Client: What chemical problem does this site pose? The target is a DUF2116 family Zn-ribbon domain-containing protein from Clostridiaceae, and the binder is a helical miniprotein of 72 residues.

Target sequence: MNKIYYCVDCKRIVSNNERCCYCNGNYLKEIVQGSPVNVIGTKQKGKVLKVEEDKVKLIVIDEAKNKLIKEYKIEQLKKSFIEKNTPK

Starting binder: SEEIRSMVRTIREVVMFWMKNYSKIDEETLDALYEISENLARQARHDRELFSEAMMLMPIMRGMRKMLKANQ

Predicted complex (target, then binder):
Amino acid sequence: MNKIYYCVDCKRIVSNNERCCYCNGNYLKEIVQGSPVNVIGTKQKGKVLKVEEDKVKLIVIDEAKNKLIKEYKIEQLKKSFIEKNTPK
Amino acid sequence: SEEIRSMVRTIREVVMFWMKNYSKIDEETLDALYEISENLARQARHDRELFSEAMMLMPIMRGMRKMLKANQ
């Protein structure tokens, strides 16, 4: 199973747990199934469903409030956080 | 339509993947997948094959939920 991580400093997503290639931060945390993410440059949010080699399937909610599965490249995503600290 | 067929294929692929890894999916995600299958079945109701494919996933996911709860 493939793994991805987010940089605590910039929230960008990378495929290694050593160093963020965007901001050079070295504090990385694993992103697991159910983790909230945003699609960069949009208001679209989603939850990680399945991590593949170079892409991530998310569960997203469309304008009609229907849940669906969409696929994104990891560079299109950043980690988001929920105000309430409730497990997903 | 071709879009609905693609979505049913995708949800089927995801369900089959997590069936092999049922201990690692959380219950909230499994609930979301079930809801997606219900919505796709409604959207596919005029295509008997697609409707049946979407409907068939729901008993599978109910079994997965039962196994997930038994292992927690």

Consultant: The binder has to cover greasy side chains that lie among charged ones. The target's strands present Leu49, Ile59, Leu68 and Ile69 alongside Lys47, Lys50, Lys57 and Lys67, while its loops add Met1, Gln33 and Glu52. The binder meets them with its first two helices and the connecting loop. All structures and binding effects here are computed, and only experiments could confirm them. Each variant is built on the best binder so far, the working design, and compared with it.

Client: What happens with the binder swaps I25L and I36W together?

Consultant: Predicted affinity decreases sharply. Ile25, in the binder's loop, only grazes target Gln33, but Ile36 in helix 2 rests against target Ile59, Lys67 and Leu68. The variant has no reliable placement on the target. Tryptophan may be too bulky here, though either swap could contribute.

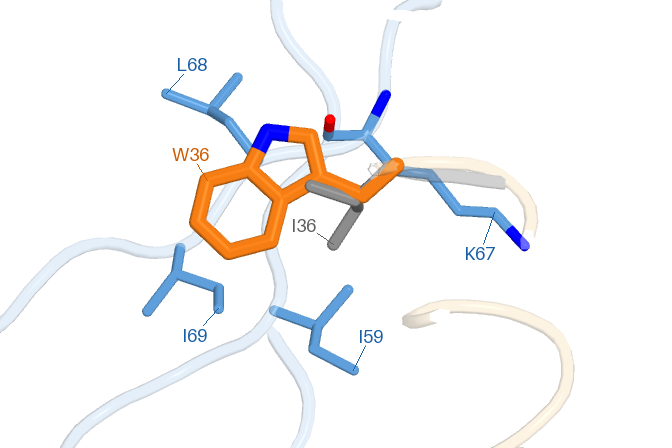
I36W is laid onto the earlier pose near target Ile59, Lys67, Leu68 and Ile69, with the old side chain gray, the new one orange and target residues blue. The close-ups each come from a single predicted structure, whose polar contacts are dashed; the text follows the consensus of the predictions, so the two can differ.

Client: And W18N with I36Y?

Consultant: This variant is far less likely to bind, by the model, and its position is uncertain. Trp18 in helix 1 normally lies against target Gln33 and Leu49 and hydrogen-bonds to the Leu49 backbone. Asparagine offers much less surface, while tyrosine puts a broad ring in place of Ile36, so both are plausible causes.

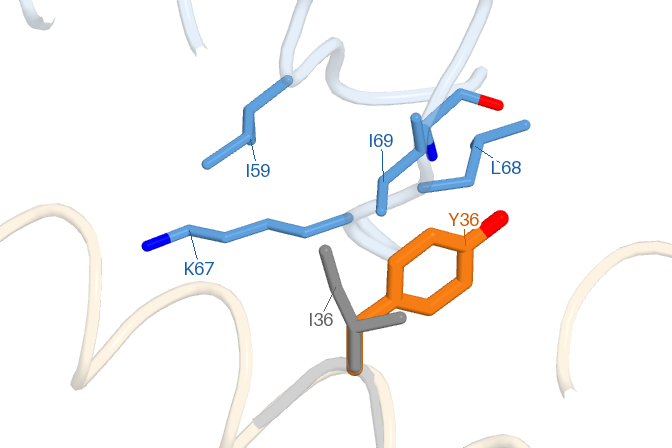
I36Y is overlaid on the earlier pose beside target Ile59, Lys67, Leu68 and Ile69.

Client: How does E28W fare with I36F?

Consultant: Predicted affinity again decreases greatly, with no dependable complex to inspect. Replacing Glu28 in helix 2 removes the charge that pairs with target Lys47, and phenylalanine, although hydrophobic, is shaped quite differently from isoleucine. Their effects cannot be separated.

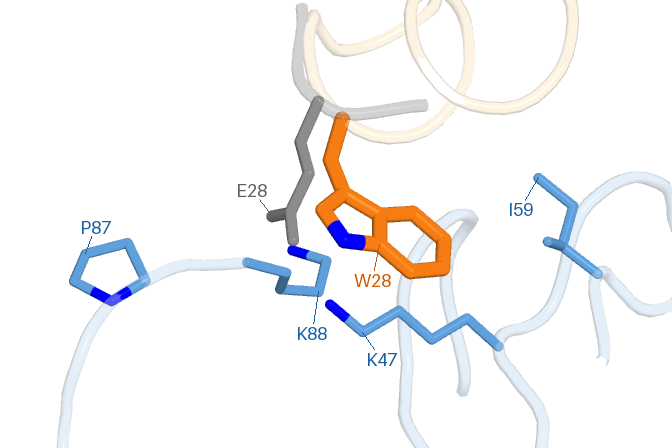
E28W is placed on the earlier pose near target Lys47, Ile59, Pro87 and Lys88.

Client: What about I36H alone?

Consultant: That swap is enough to make binding far less likely, by the model, and no clear pose remains. Every ring tried at binder position 36 accompanies a large loss, although only histidine is isolated. I infer that the surface around target Ile59 and Leu68 suits a compact, branched hydrocarbon.

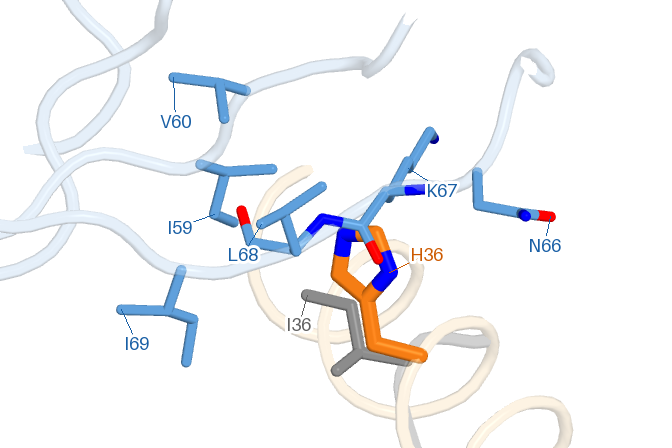
I36H is superimposed on the earlier pose among target residues including Ile59, Lys67, Leu68 and Ile69.

Client: What does W18V do?

Consultant: It brings a large decrease in predicted affinity. Valine only brushes target Gln33, losing tryptophan's packing and backbone hydrogen bond at target Leu49. Binder Thr29 and Glu35 also lose packing. The indole probably matters for both its reach and its NH donor, neither of which valine's side chain supplies.

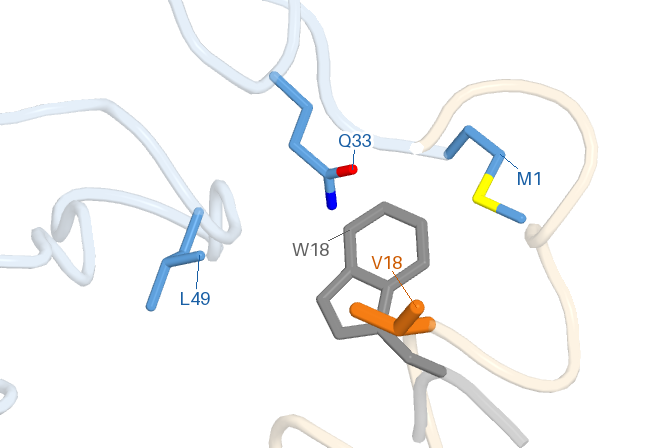
W18V is shown with target Met1, Gln33 and Leu49.

Client: Suppose E13P is combined with L33F?

Consultant: Binding becomes much less likely, by the model, and the new contacts are unresolved. Glu13 in helix 1 sits near target Glu52, and Leu33 in helix 2 presses on target Leu49. Proline could disrupt the helix, since it lacks a backbone NH, and phenylalanine could crowd the leucine contact.

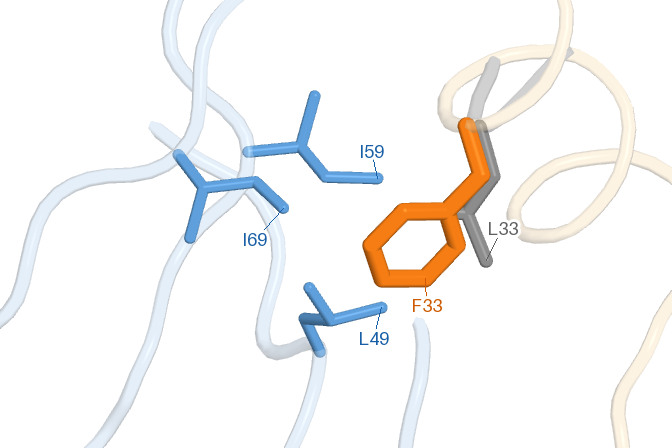
L33F is laid onto the earlier pose with target Leu49, Ile59 and Ile69.

Client: And F17L with L33Y?

Consultant: Predicted affinity decreases steeply, leaving no trustworthy arrangement. Phe17 in helix 1 normally covers target Met1 and Lys50. Leucine may cover them less well, while tyrosine may force a polar hydroxyl against target Leu49. Neither explanation is tested separately.

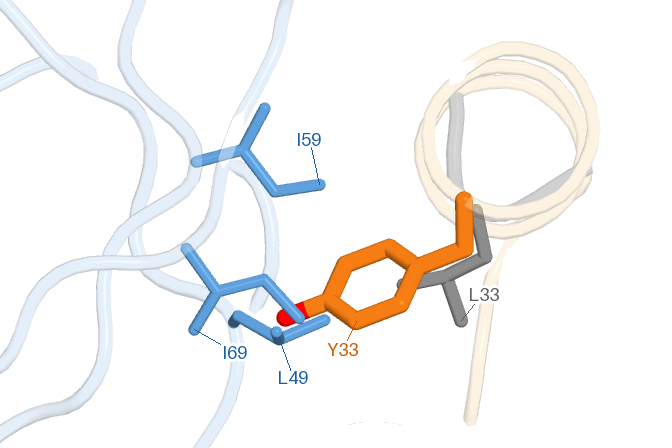
L33Y is overlaid on the earlier pose near target Leu49, Ile59 and Ile69.

Client: How does V14I compare?

Consultant: It is less likely to bind, by the model. Val14 in helix 1 fits against target Leu49 and Lys57, whereas isoleucine keeps only the Leu49 contact. Binder Glu13 is no longer close to target Glu52, but that does not compensate. This spot seems sensitive to even one extra carbon.

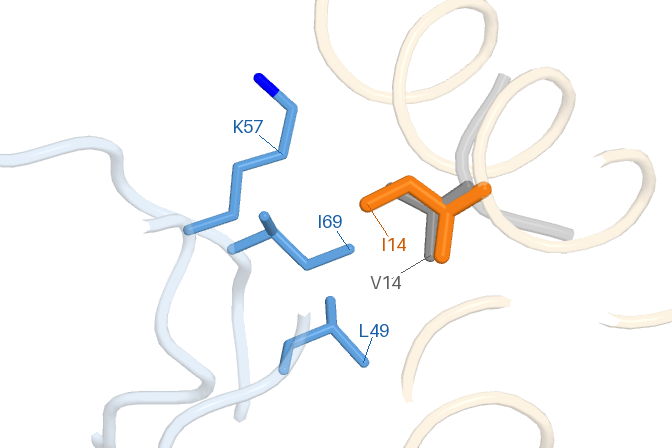
V14I appears with target Leu49, Lys57 and Ile69.

Client: What about E13Q?

Consultant: Predicted affinity decreases. Glutamine removes the negative charge near target Glu52 and makes only glancing contact with target Lys50. Relieving repulsion would ordinarily help, so these contacts do not explain the loss. The starting binder is still the working design.

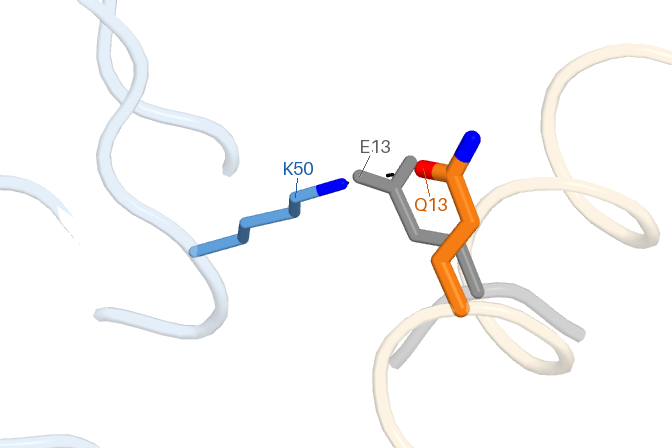
E13Q is shown near target Lys50, with the old binder laid onto the new pose.

Client: What happens with A32D?

Consultant: Predicted affinity increases, and this variant becomes the working design. Ala32 in helix 2 touches only target Ile59. Aspartate keeps that contact, packs against target Lys67 and forms salt bridges with target Lys47 and Lys67. A short acid appears well suited to this boundary, where it can reach the lysines without giving up the hydrophobic contact.

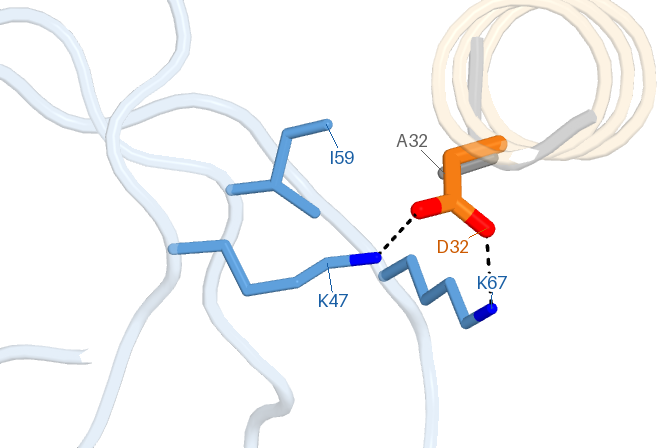
A32D is shown with target Lys47, Ile59 and Lys67.

Client: With Asp32 carried forward, what do T10Y and L33K do?

Consultant: They make binding far less likely, by the model, and no convincing pose emerges. Thr10 in helix 1 normally sits against target Lys57 and Ile69, where tyrosine may be too large. Lysine at binder position 33 would bring a positive charge to target Leu49, on a face already rich in lysines. Either could be responsible.

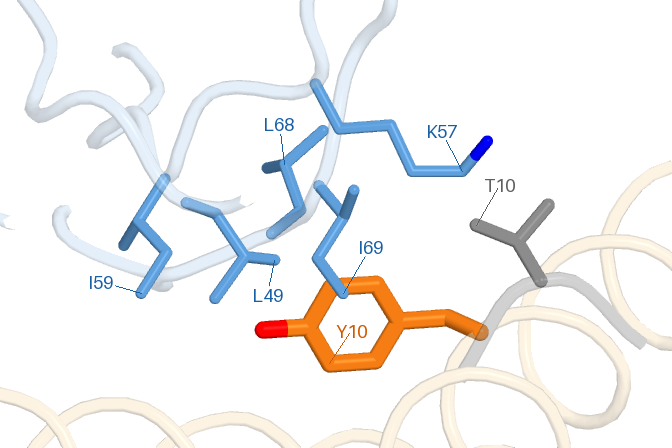
T10Y is placed on the earlier pose near target Leu49, Lys57, Ile59, Leu68 and Ile69.

Client: And R9K?

Consultant: Predicted affinity is about unchanged. Neither side chain at this helix 1 position holds a steady contact with the target, and both are positive. Binder Glu13 loses its proximity to target Glu52, without evident benefit. The working design keeps Arg9.

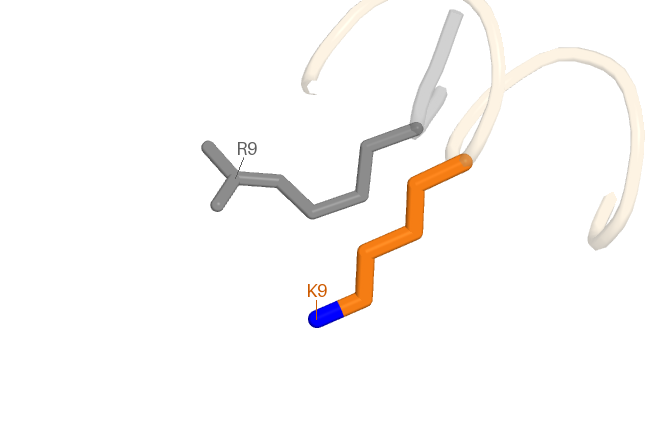
R9K is shown with no target residue close enough to draw.

Client: What comes of R42K with M64F?

Consultant: This variant is far more likely to bind, by the model, and both swaps join the working design. Neither binder position 42 in helix 2 nor 64 in helix 3 contacts the target steadily, before or after. Elsewhere, binder Met7 gains packing against target Leu68 and Ile69, and binder Thr10 gains a hydrogen bond to target Lys57. Meanwhile, binder Val14 and Phe17 lose contact with target Lys57 and Lys50, respectively, and binder Thr29 loses its hydrogen bond to target Gln33. The helices may settle differently, but that is an inference, and neither swap can take the credit alone.

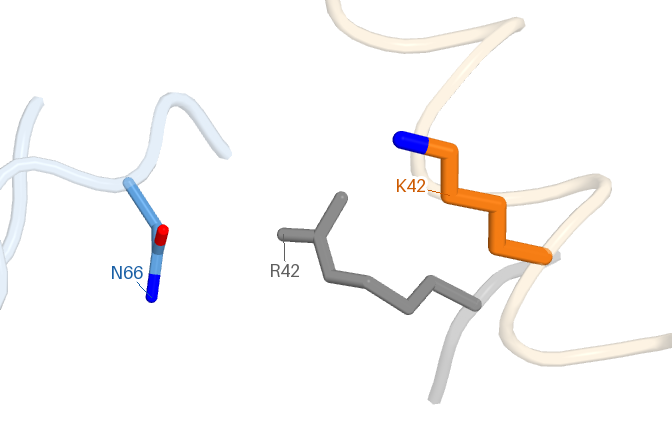
R42K is shown with target Asn66.

Client: On that background, how does E13D do?

Consultant: It is about as likely to bind, by the model. In the working design, Glu13 now packs against target Lys50 and forms a salt bridge with it, while lying near target Glu52. The shorter aspartate keeps the bridge but loses both the packing and the nearby like charge, which may cancel out. Glu13 stays.

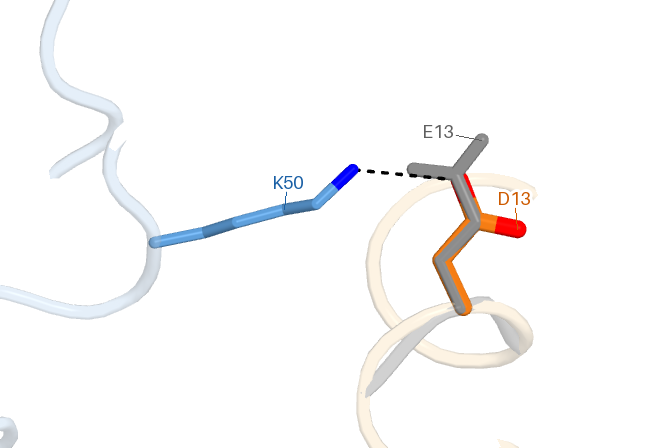
E13D appears beside target Lys50.

Client: And E28S with E35D?

Consultant: Predicted affinity holds roughly steady. Serine replaces Glu28's packing and salt bridge at target Lys47 with a hydrogen bond. Further along helix 2, aspartate retains Glu35's salt bridge to target Lys67 without its packing. Shorter polar groups seem tolerable, perhaps because binder Asp32 also engages those lysines. Neither swap is kept.

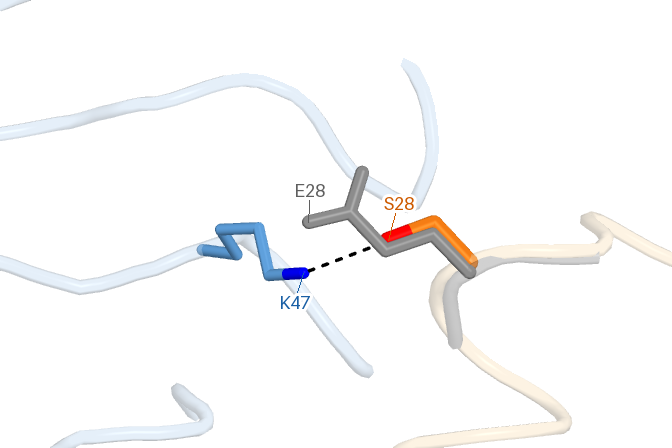
E28S is shown beside target Lys47.

Client: What about T10W with E13W?

Consultant: Predicted affinity decreases. Binder Trp10 reaches target Leu49, Lys50, Glu52 and Lys57 and hydrogen-bonds to Glu52, but gives up threonine's hydrogen bond to Lys57 and its contact with target Ile69. Binder Trp13 touches Lys50 without a salt bridge. Among other shifts, binder Met7, Val14 and Phe17 lose target Leu68, Leu49 and Met1, respectively. The large rings appear to gain their contacts at the expense of the surrounding fit.

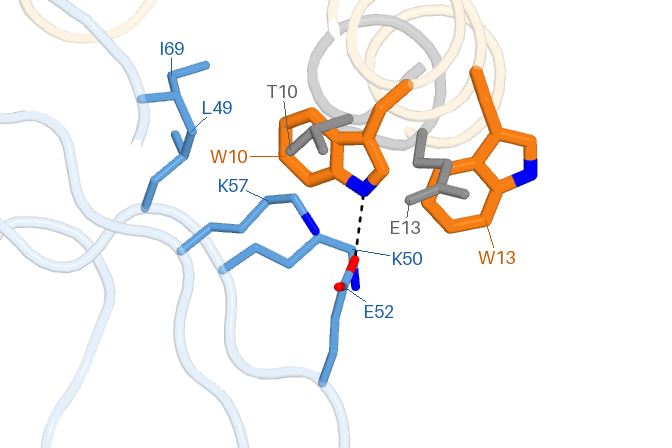
T10W and E13W are shown with target Leu49, Lys50, Glu52, Lys57 and Ile69.

Client: How does W18N fare with L33E?

Consultant: By the model, it is much less likely to bind. Asparagine preserves the hydrogen bond that Trp18 now makes to target Gln33, but loses the packing. Glutamate still touches target Leu49, setting a charge against hydrocarbon. Other contacts rearrange, with binder Ile11 leaving target Ile69 and binder Ile36 reaching it. Lost aromatic surface and the cost of stripping water from an acid could both contribute.

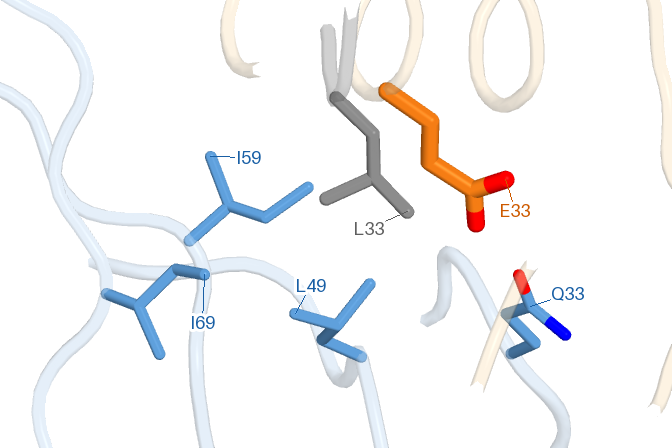
L33E appears with target Gln33, Leu49, Ile59 and Ile69.

Client: What does D32Y do?

Consultant: It decreases predicted affinity. Tyrosine spreads across target Lys47, Ile59, Ile61 and Lys67, but cannot make aspartate's salt bridges. Binder Asp26 picks up a bridge to Lys47 and binder Trp18 meets target Leu49, while binder Met7 and Thr10 lose packing. This suggests that charge serves position 32 better than added surface, and Asp32 stays.

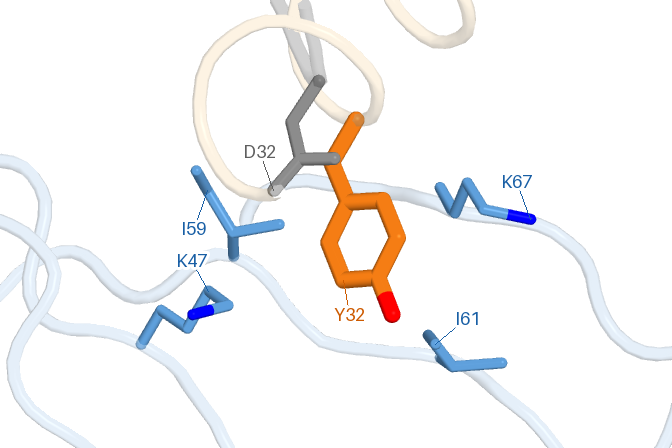
D32Y is shown with target Lys47, Ile59, Ile61 and Lys67.

Client: And M7F?

Consultant: That variant is less likely to bind, by the model. Met7 in helix 1 spans target Leu68 and Ile69, whereas phenylalanine touches only Ile69. Binder Asp26 also loses its packing against target Gln33. Flexible methionine probably follows this surface better than a rigid ring.

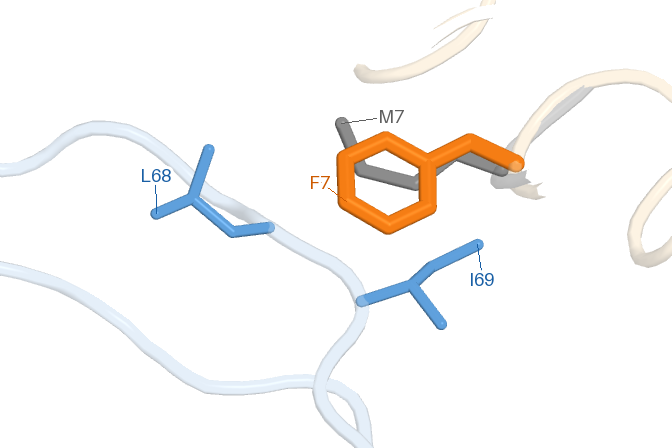
M7F appears beside target Leu68 and Ile69.

Client: Which design is best overall?

Consultant: The working design carrying A32D, R42K and M64F. It has a confidently predicted interface and is far more likely to bind than the starting binder, by the model.

Final binder: SEEIRSMVRTIREVVMFWMKNYSKIDEETLDDLYEISENLAKQARHDRELFSEAMMLMPIMRGFRKMLKANQ

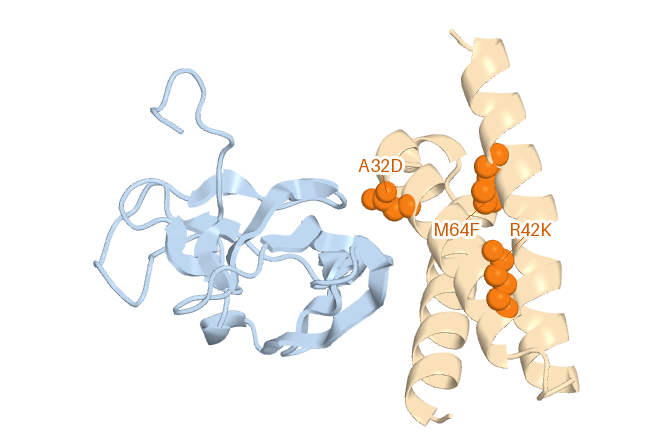
The final complex shows the target in pale blue and the binder in pale orange, with side chains that differ from the start as orange spheres.

Client: So what does this target want from a binder?

Consultant: The predictions favor closely fitted hydrophobic side chains over the target's strands. Binder Ile36 covers target Ile59 and Leu68, binder Val14 and Leu33 meet target Leu49, and binder Met7 and Ile11 meet target Ile69. Single swaps support keeping isoleucine at 36, valine at 14, flexible methionine at 7 and the broad ring of Trp18 beside target Gln33. The case for binder Leu33, Phe17 and a small, hydrogen-bonding Thr10 is less direct, because they change only in pairs.

Around that patch, the predictions favor acids facing the target's lysines, especially binder Asp32 between Lys47 and Lys67, along with either acid at binder position 13 near Lys50. Binder positions 28 and 35 tolerate the shorter polar side chains tried. Binder Lys42 and Phe64 are favored as a pair, despite making no steady target contact. The predictions argue against rings at binder positions 7, 32 and 36, shrinking Trp18 and neutralizing Glu13, and, more tentatively, against bulk at 10 and rings or charges at 33.